# Nanobody edits against a putative quinol monooxygenase from Rhodococcus

Target: MTVTTLARYEVDAESLQGVLDALLVAARLTRAEAGNLYFHAYVTDNDSIVLLEGWESQASLDEHRRTDHFQDVILGEIAPRLVSRAVETLHPAFEGEFS

Starting nanobody, numbered sequentially: QVQLVESGGGSAQPGGSLRLSCAVSGSITSIEAAGWFRQAPGKQRELVARIYGSKDKPNYADSVKGRFTISRDNGWNTVYLQSNSLKPEDSAVYYCNVDADYDSDDYDRMYWGQGTQVTVSS

Computed backbone of the complex, before any changes:
Amino acid sequence: MTVTTLARYEVDAESLQGVLDALLVAARLTRAEAGNLYFHAYVTDNDSIVLLEGWESQASLDEHRRTDHFQDVILGEIAPRLVSRAVETLHPAFEGEFS
Amino acid sequence: QVQLVESGGGSAQPGGSLRLSCAVSGSITSIEAAGWFRQAPGKQRELVARIYGSKDKPNYADSVKGRFTISRDNGWNTVYLQSNSLKPEDSAVYYCNVDADYDSDDYDRMYWGQGTQVTVSS
């Protein structure tokens, strides 16, 4: 069963570009993972970063969290530069018809 | 809910030592990273020391390398900062920070303590 996640990173304005630079590296590596369906990154009008991710299964998402680019880039480089980090799991609003 | 309580701050002489502790309580599936940040008056909050990832990789600010050591107990109930060879420049409010592996019911991943003051006399 596919898993969809929404992440929100809050970051001080002076850190935004540095975080985006590191995130681009992480995004390229994440999109290359066999279980990744998509990885979309957005910046809001208030300079928050939003990530929308699709995964083939919970096992694929669990494997993603064990990768070097998650451990070293997301946890090691990006997270210490954030003011806050939130993640939630999303479910299709229209099961079976538009999934 | 996750709560972080810092202790061990206070006053020290140059060259002295303090051991900061961060008690972590609440419902967490697991912790992915924990560390210490500090903020001096008029300055931005800066990383001091952090343990992250499945291999407990350490990360230290250049200004504290060789003087400060971060550690934790099994189970992430307490995170420690052993602060040796203290300098006046180390004076700041020290904040504990935890990045939790998320619980399905919890949005926030980052938790911060209230801070503990470290003052090193000049």

Nothing here is measured: all structures and outcomes are computed predictions.

## CDR2 and the target's helical face

Variant 1. How do the binder's CDR2 edits Arg50Glu and Tyr52Val affect predicted affinity?

Result: It falls sharply, and no reliable pose emerges. At the start, Arg50 hydrogen-bonds to the backbone of target Leu75 and rests on Pro80, while Tyr52 covers target Gln71, Leu75 and Gly76. Glutamate cannot donate that bond, and valine probably covers too little.

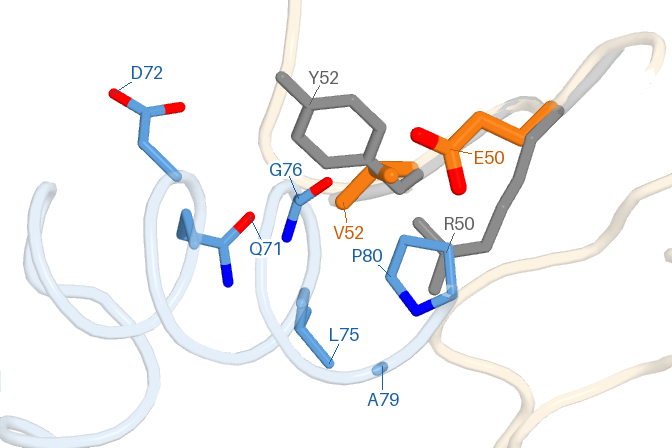
Arg50Glu and Tyr52Val overlaid on the earlier pose near target Leu75 and Pro80, with old side chains gray, new ones orange and target residues blue. Only one of the repeated predictions is pictured each time, with dashes for its possible hydrogen bonds; the text goes by what most predictions agree on, which may be fewer bonds.

Variant 2. Is Arg50Tyr with Tyr52Leu a predicted improvement or regression?

Result: A large regression, with no trustworthy pose. Both new side chains can pack, but they may not reproduce arginine's reach and tyrosine's flat face.

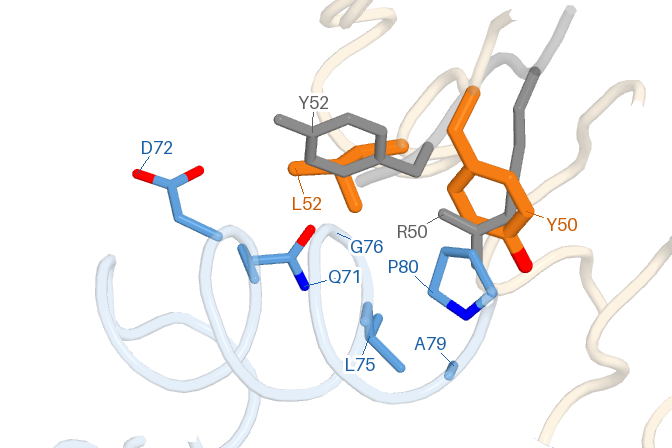
Arg50Tyr and Tyr52Leu near target Leu75, Gly76 and Pro80.

Variant 3. With Arg50Phe and Tyr52Leu, would the modelled binder hold more firmly?

Result: No, far less firmly, and its placement is uncertain. Phenylalanine offers no side-chain hydrogen bond, though with both positions changing together, neither can be blamed alone.

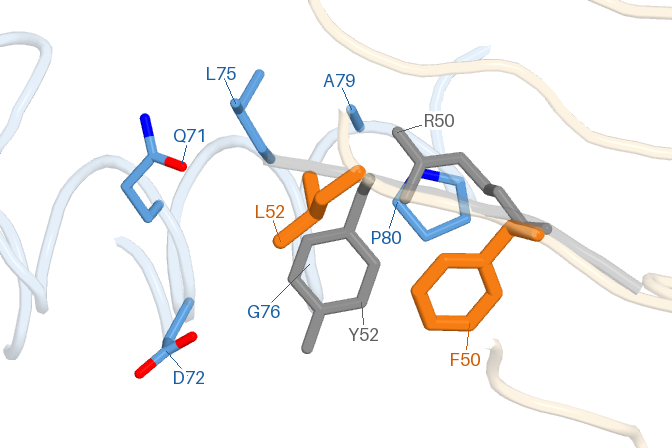
Arg50Phe and Tyr52Leu overlaid on the earlier pose near target Leu75 and Pro80.

Variant 4. Assess whether Tyr52Phe with the CDR3 edit Tyr107Asn harms predicted binding.

Result: It does, severely. Tyr107 originally lies against target Glu88 and pairs its backbone with Val87. The edits remove that ring and Tyr52's hydroxyl, but without a dependable pose the cause is unclear.

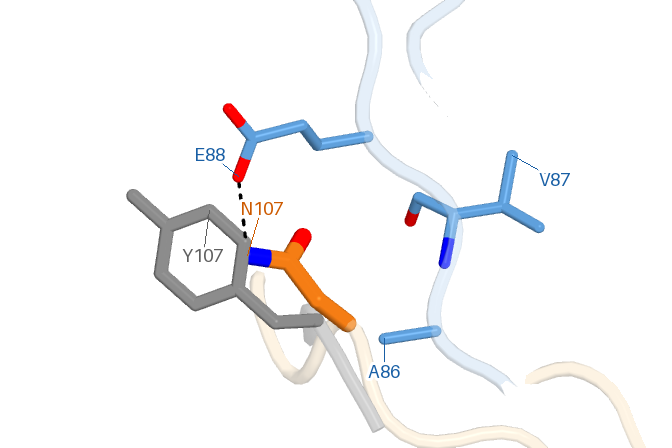
Tyr107Asn beside target Ala86, Val87 and Glu88.

## The loops around target Phe70, Arg65 and Arg85

Variant 5. What do Glu32Met in CDR1 and Asp101Glu in CDR3 do to predicted affinity?

Result: They raise it, and both are carried forward. Glu32 touches only target Leu75, whereas Met32 also reaches Phe70, plausibly a better match for this hydrophobic patch. Glu101 keeps the salt bridge to target Arg65. Binder Asp99 and Asp108 gain bridges to target Arg85 and Arg65 respectively, while Tyr107 and Arg109 lose their backbone bonds to the target strand.

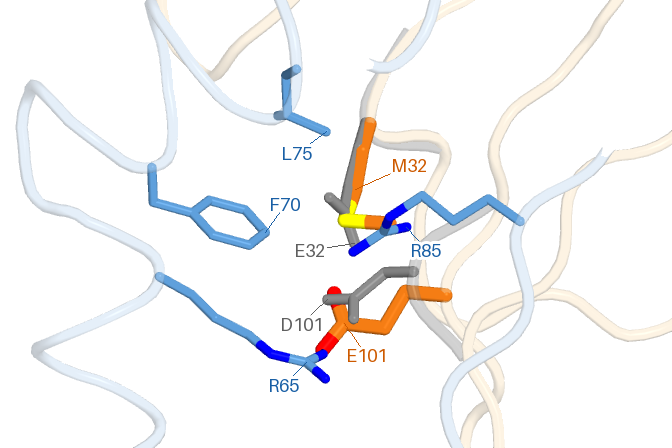
Glu32Met and Asp101Glu with target Arg65, Phe70, Leu75 and Arg85.

Variant 6. Evaluate the predicted effect of Asp99Ala and Asp105Glu, both in CDR3.

Result: Affinity drops steeply, with no credible pose. Asp99 packs and forms a salt bridge with target Arg85, while Asp105 only grazes Thr89. Alanine cannot make that bridge, though this pair does not show that the charge is what matters.

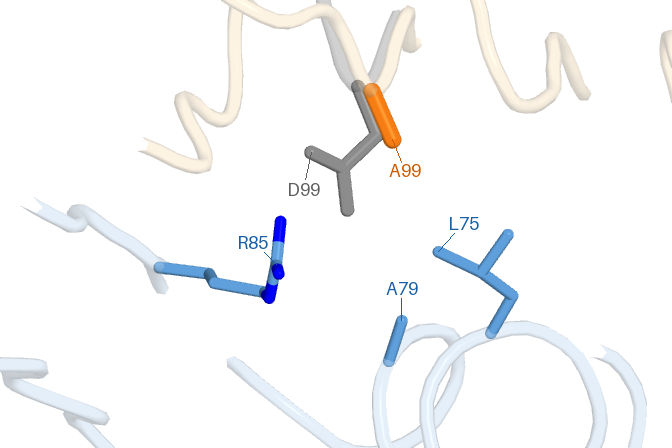
Asp99Ala overlaid on the earlier pose near target Ala79 and Arg85.

Variant 7. Are the CDR2 edits Tyr52Asp and Lys57Arg a predicted step forward or back?

Result: A long step back, leaving the pose unresolved. Lys57 normally forms a salt bridge with target Asp72. Aspartate at 52 removes the ring from the helix and may put negative charge uncomfortably near Asp72.

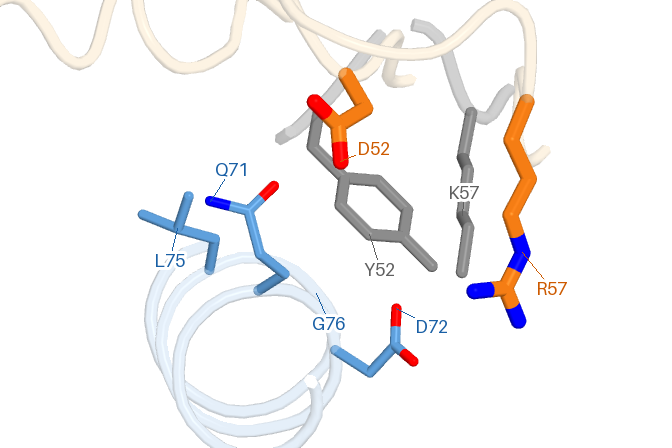
Tyr52Asp and Lys57Arg overlaid on the earlier pose near target Asp72 and Leu75.

Variant 8. Would Glu101Asp with Tyr107Trp tighten the modelled grip?

Result: No, it loosens. Asp101 still bridges to target Arg65, and Trp107 adds packing on Ala86 and a backbone bond to Val87. However, binder Asp108 loses its bridges to target Arg65 and Arg85, which may outweigh the gains.

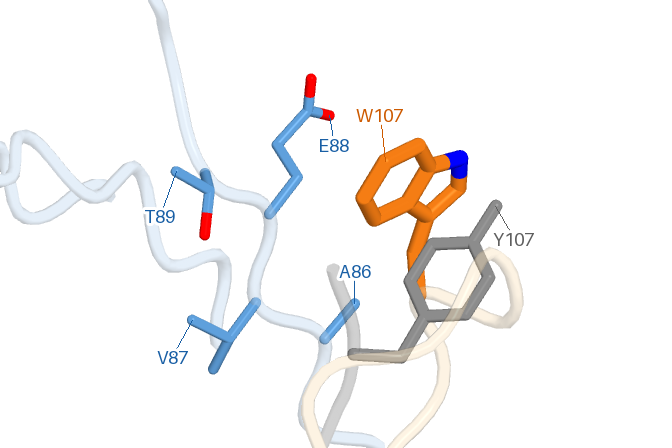
Tyr107Trp near target Ala86 to Thr89, with the old binder overlaid on the new pose.

Variant 9. Assess whether Tyr107Asn with its neighbor Asp108Glu harms predicted binding.

Result: It does not; binding improves, and both edits are kept. Asn107 trades packing on target Glu88 for a hydrogen bond to the Thr89 backbone. Glu108 retains both arginine bridges and the packing and backbone bond with Val87, perhaps more comfortably given its length. Binder Asp106 gains bonds to target Gln58 and Arg65. Asn107 also appears in variant 4, so its context evidently matters.

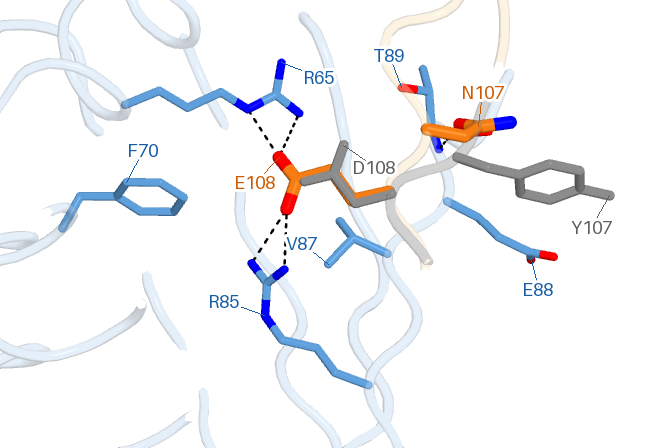
Tyr107Asn and Asp108Glu with target Arg65, Arg85, Val87 and Thr89.

## The edges of CDR2 and CDR3

Variant 10. What do Ser54Lys in CDR2 and Asp106Gly in CDR3 do to predicted affinity?

Result: They reduce it. Lys54 preserves serine's backbone bond to target Gln71. Gly106 gives up aspartate's contacts with target Gln58 and Arg65, and may make the loop floppier. Binder Tyr52 also slips off Gln71.

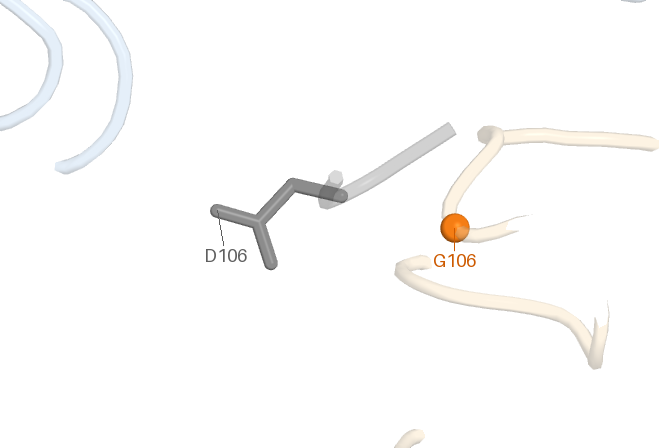
Asp106Gly, with the old binder overlaid on the new pose and no target residue near enough to draw.

Variant 11. Evaluate how Ser54Asn and Glu108Asp change predicted affinity.

Result: It decreases greatly, and no convincing pose remains. Shortening residue 108 might strain its bridges to target Arg65 and Arg85. Yet aspartate makes both in an earlier design, so Asn54 or the neighboring Asn107 may be involved.

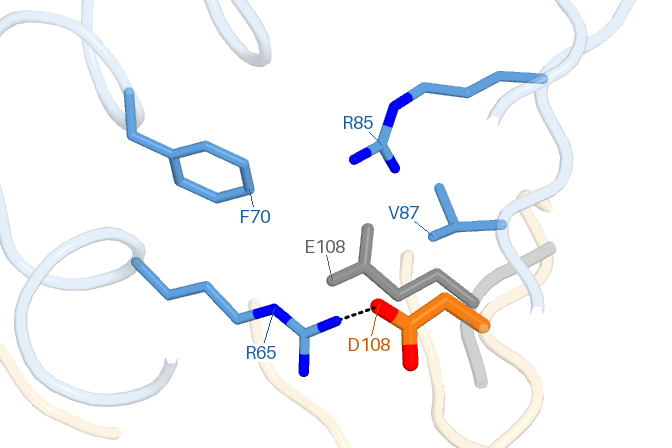
Glu108Asp near target Arg65, Arg85 and Val87.

Variant 12. Is Ser54Tyr with Glu101Gln a predicted improvement or regression?

Result: An improvement, and both edits join the best design so far. Tyr54 keeps the backbone bond to target Gln71 and adds packing against it. Gln101 packs on target Arg65 instead of forming a salt bridge. That charge seems dispensable, perhaps because binder Glu108 already pairs with Arg65.

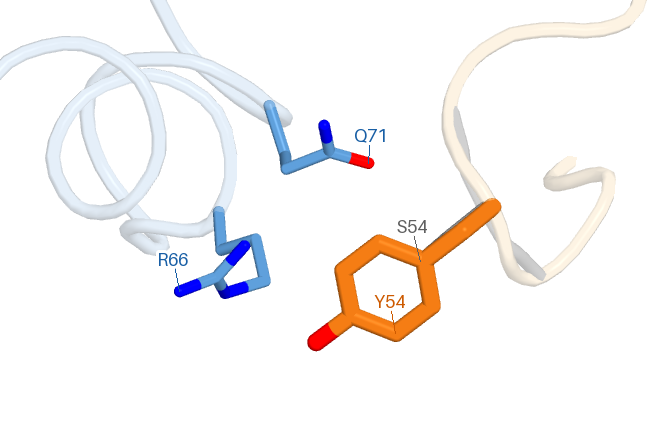
Ser54Tyr beside target Arg66 and Gln71.

Variant 13. With Lys57Arg and Asp106Gly, would the modelled binder hold more firmly?

Result: No, much less firmly. Arg57 loses the bridge to target Asp72, and binder Met32, Tyr52 and Tyr54 each lose a contact with the helix. Gly106 gains a backbone bond to target Arg65, which Asp106 only brushes in the best design so far. The damage therefore appears concentrated along the helix.

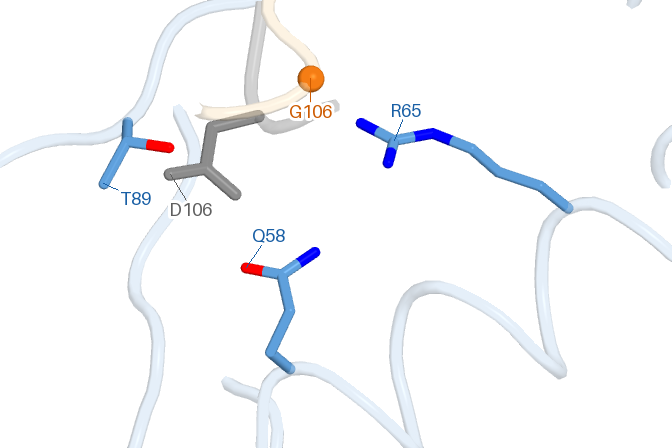
Asp106Gly near target Gln58, Arg65 and Thr89.

Variant 14. Assess whether Tyr54Val with Asp99Asn harms predicted binding.

Result: It does not; binding is about level, and neither edit is kept. Val54 maintains both the packing and the backbone bond at target Gln71, suggesting that a ring is unnecessary. Asn99 loses the Arg85 salt bridge and only skims the target, so that bridge looks optional here.

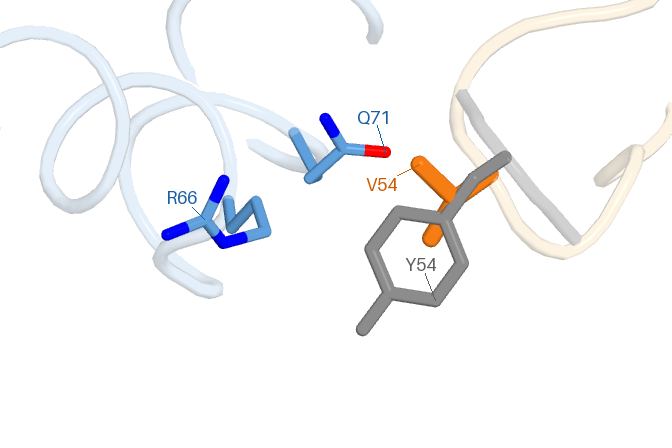
Tyr54Val beside target Arg66 and Gln71.

## Around target Gln71, Asp72 and Arg65

Variant 15. What do Tyr52Phe and Tyr54Val do to predicted affinity?

Result: They leave it about unchanged and are not carried forward. Phe52 covers target Leu75 and Gly76 but leaves Gln71, where Val54 packs without the backbone bond. Binder Lys57 loses target Asp72, but Lys55 bridges to both Asp68 and Asp72, possibly compensating.

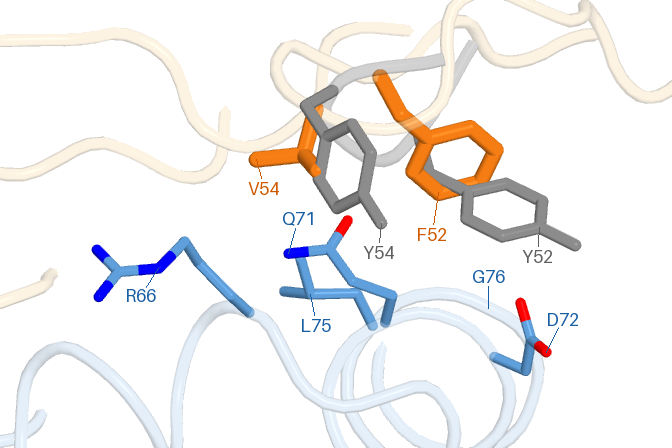
Tyr52Phe and Tyr54Val with target Gln71, Asp72, Leu75 and Gly76.

Variant 16. Evaluate the predicted effect of Tyr52Phe with Lys57Arg.

Result: Affinity decreases. Phe52 again leaves target Gln71, and Arg57 makes no lasting contact. Binder Lys55 picks up Asp72, but Met32 loses Leu75 and Tyr54 loses its backbone bond. Every variant with Arg57 fares worse, suggesting that charge alone cannot replace lysine's fit, although the edit is never isolated.

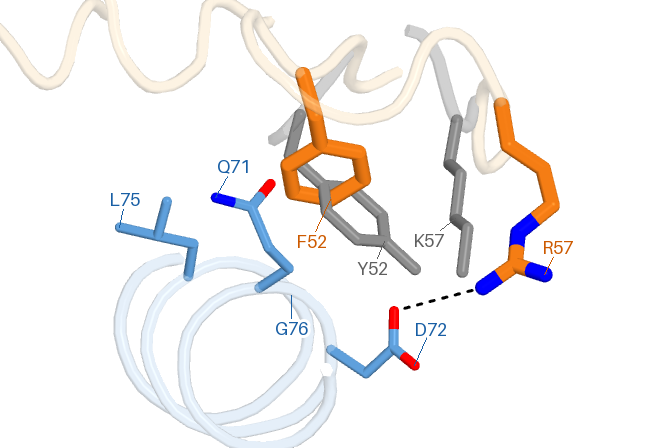
Tyr52Phe and Lys57Arg near target Gln71, Asp72 and Leu75.

Variant 17. Is Ala33Val in CDR1 with Tyr52Phe a predicted improvement or regression?

Result: A regression. Unlike alanine, Val33 reaches target Leu75, but Phe52 loses that contact. Binder Arg50 shifts from target Leu75 and Pro80 to Gly76, and framework Gln44 loses its bond to target Glu14. The added bulk may displace better contacts.

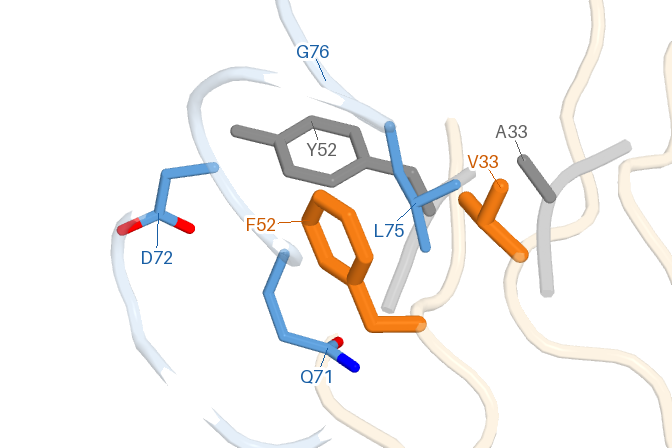
Ala33Val and Tyr52Phe near target Gln71, Leu75 and Gly76.

Variant 18. Would Asp105Ser with Asp106Gln tighten the modelled grip?

Result: No, it stays about as firm, and neither edit is kept. Residue 105 has no stable contact in either form. Gln106 adds hydrogen bonds to target Gln58 and Arg65, perhaps too exposed to water to bring a net gain.

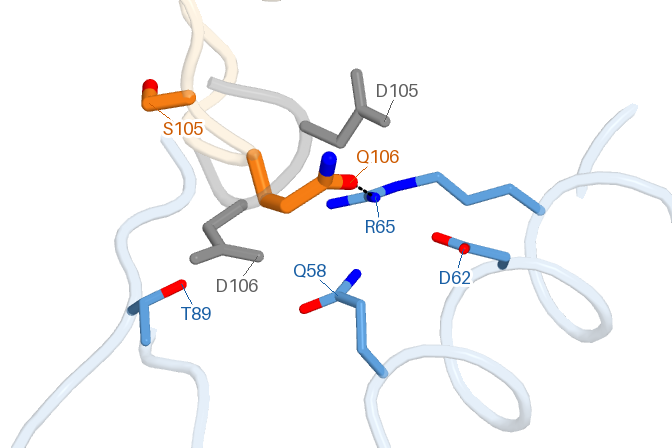
Asp105Ser and Asp106Gln near target Gln58, Asp62, Arg65 and Thr89.

Variant 19. Assess whether Tyr54Arg with the CDR3 edit Arg109Ala harms predicted binding.

Result: It does not; binding holds roughly steady, and the best design so far stands. Arg54 keeps the contacts with target Gln71 and packs on Arg66 despite their like charges. Ala109 gives up a salt bridge to target Glu88, apparently at little net cost.

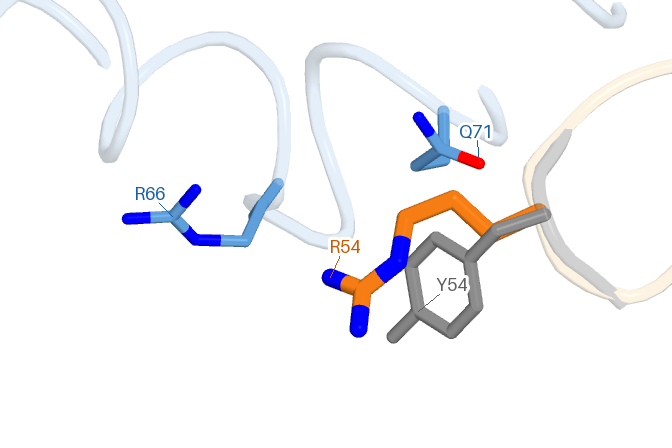
Tyr54Arg beside target Arg66 and Gln71.

## The whole interface

The best design overall is variant 12, carrying Glu32Met, Ser54Tyr, Asp101Gln, Tyr107Asn and Asp108Glu. It is predicted to bind far better than the start, with a confidently modelled interface.

Final sequence: QVQLVESGGGSAQPGGSLRLSCAVSGSITSIMAAGWFRQAPGKQRELVARIYGYKDKPNYADSVKGRFTISRDNGWNTVYLQSNSLKPEDSAVYYCNVDAQYDSDDNERMYWGQGTQVTVSS

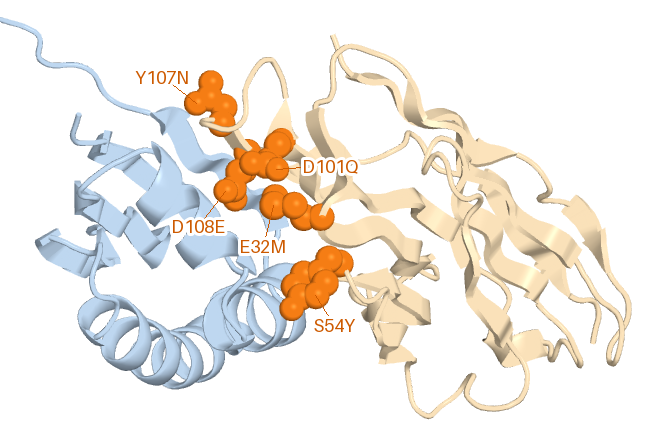
The final complex, with the target pale blue, the binder pale orange and side chains that differ from the start as orange spheres.

Along the target's helical face, the predictions favor hydrophobic Met32 against Phe70 and Leu75, Arg50 bonding to the Leu75 backbone, an aromatic ring at 52, preferably tyrosine, and Lys57 opposite Asp72. Binder position 54 accepts varied side chains that pack on target Gln71.

Along the target's strand, they favor an acidic residue at 108, best glutamate alongside Asn107, bridging target Arg65 and Arg85 while its backbone pairs with Val87. Binder Met110 packs on this strand, and framework Phe37, Gln44 and Trp112 meet target Pro80, Glu14 and Val83, though these four go unedited. The charges at binder positions 99, 101, 105, 106 and 109 appear negotiable.

Because the edits come in pairs, individual blame is tentative, but the predictions argue against replacing Arg50 and Tyr52 together, and against Arg57, Val33, Ala99, Gly106 and a Trp107 that comes at the expense of residue 108's salt bridges.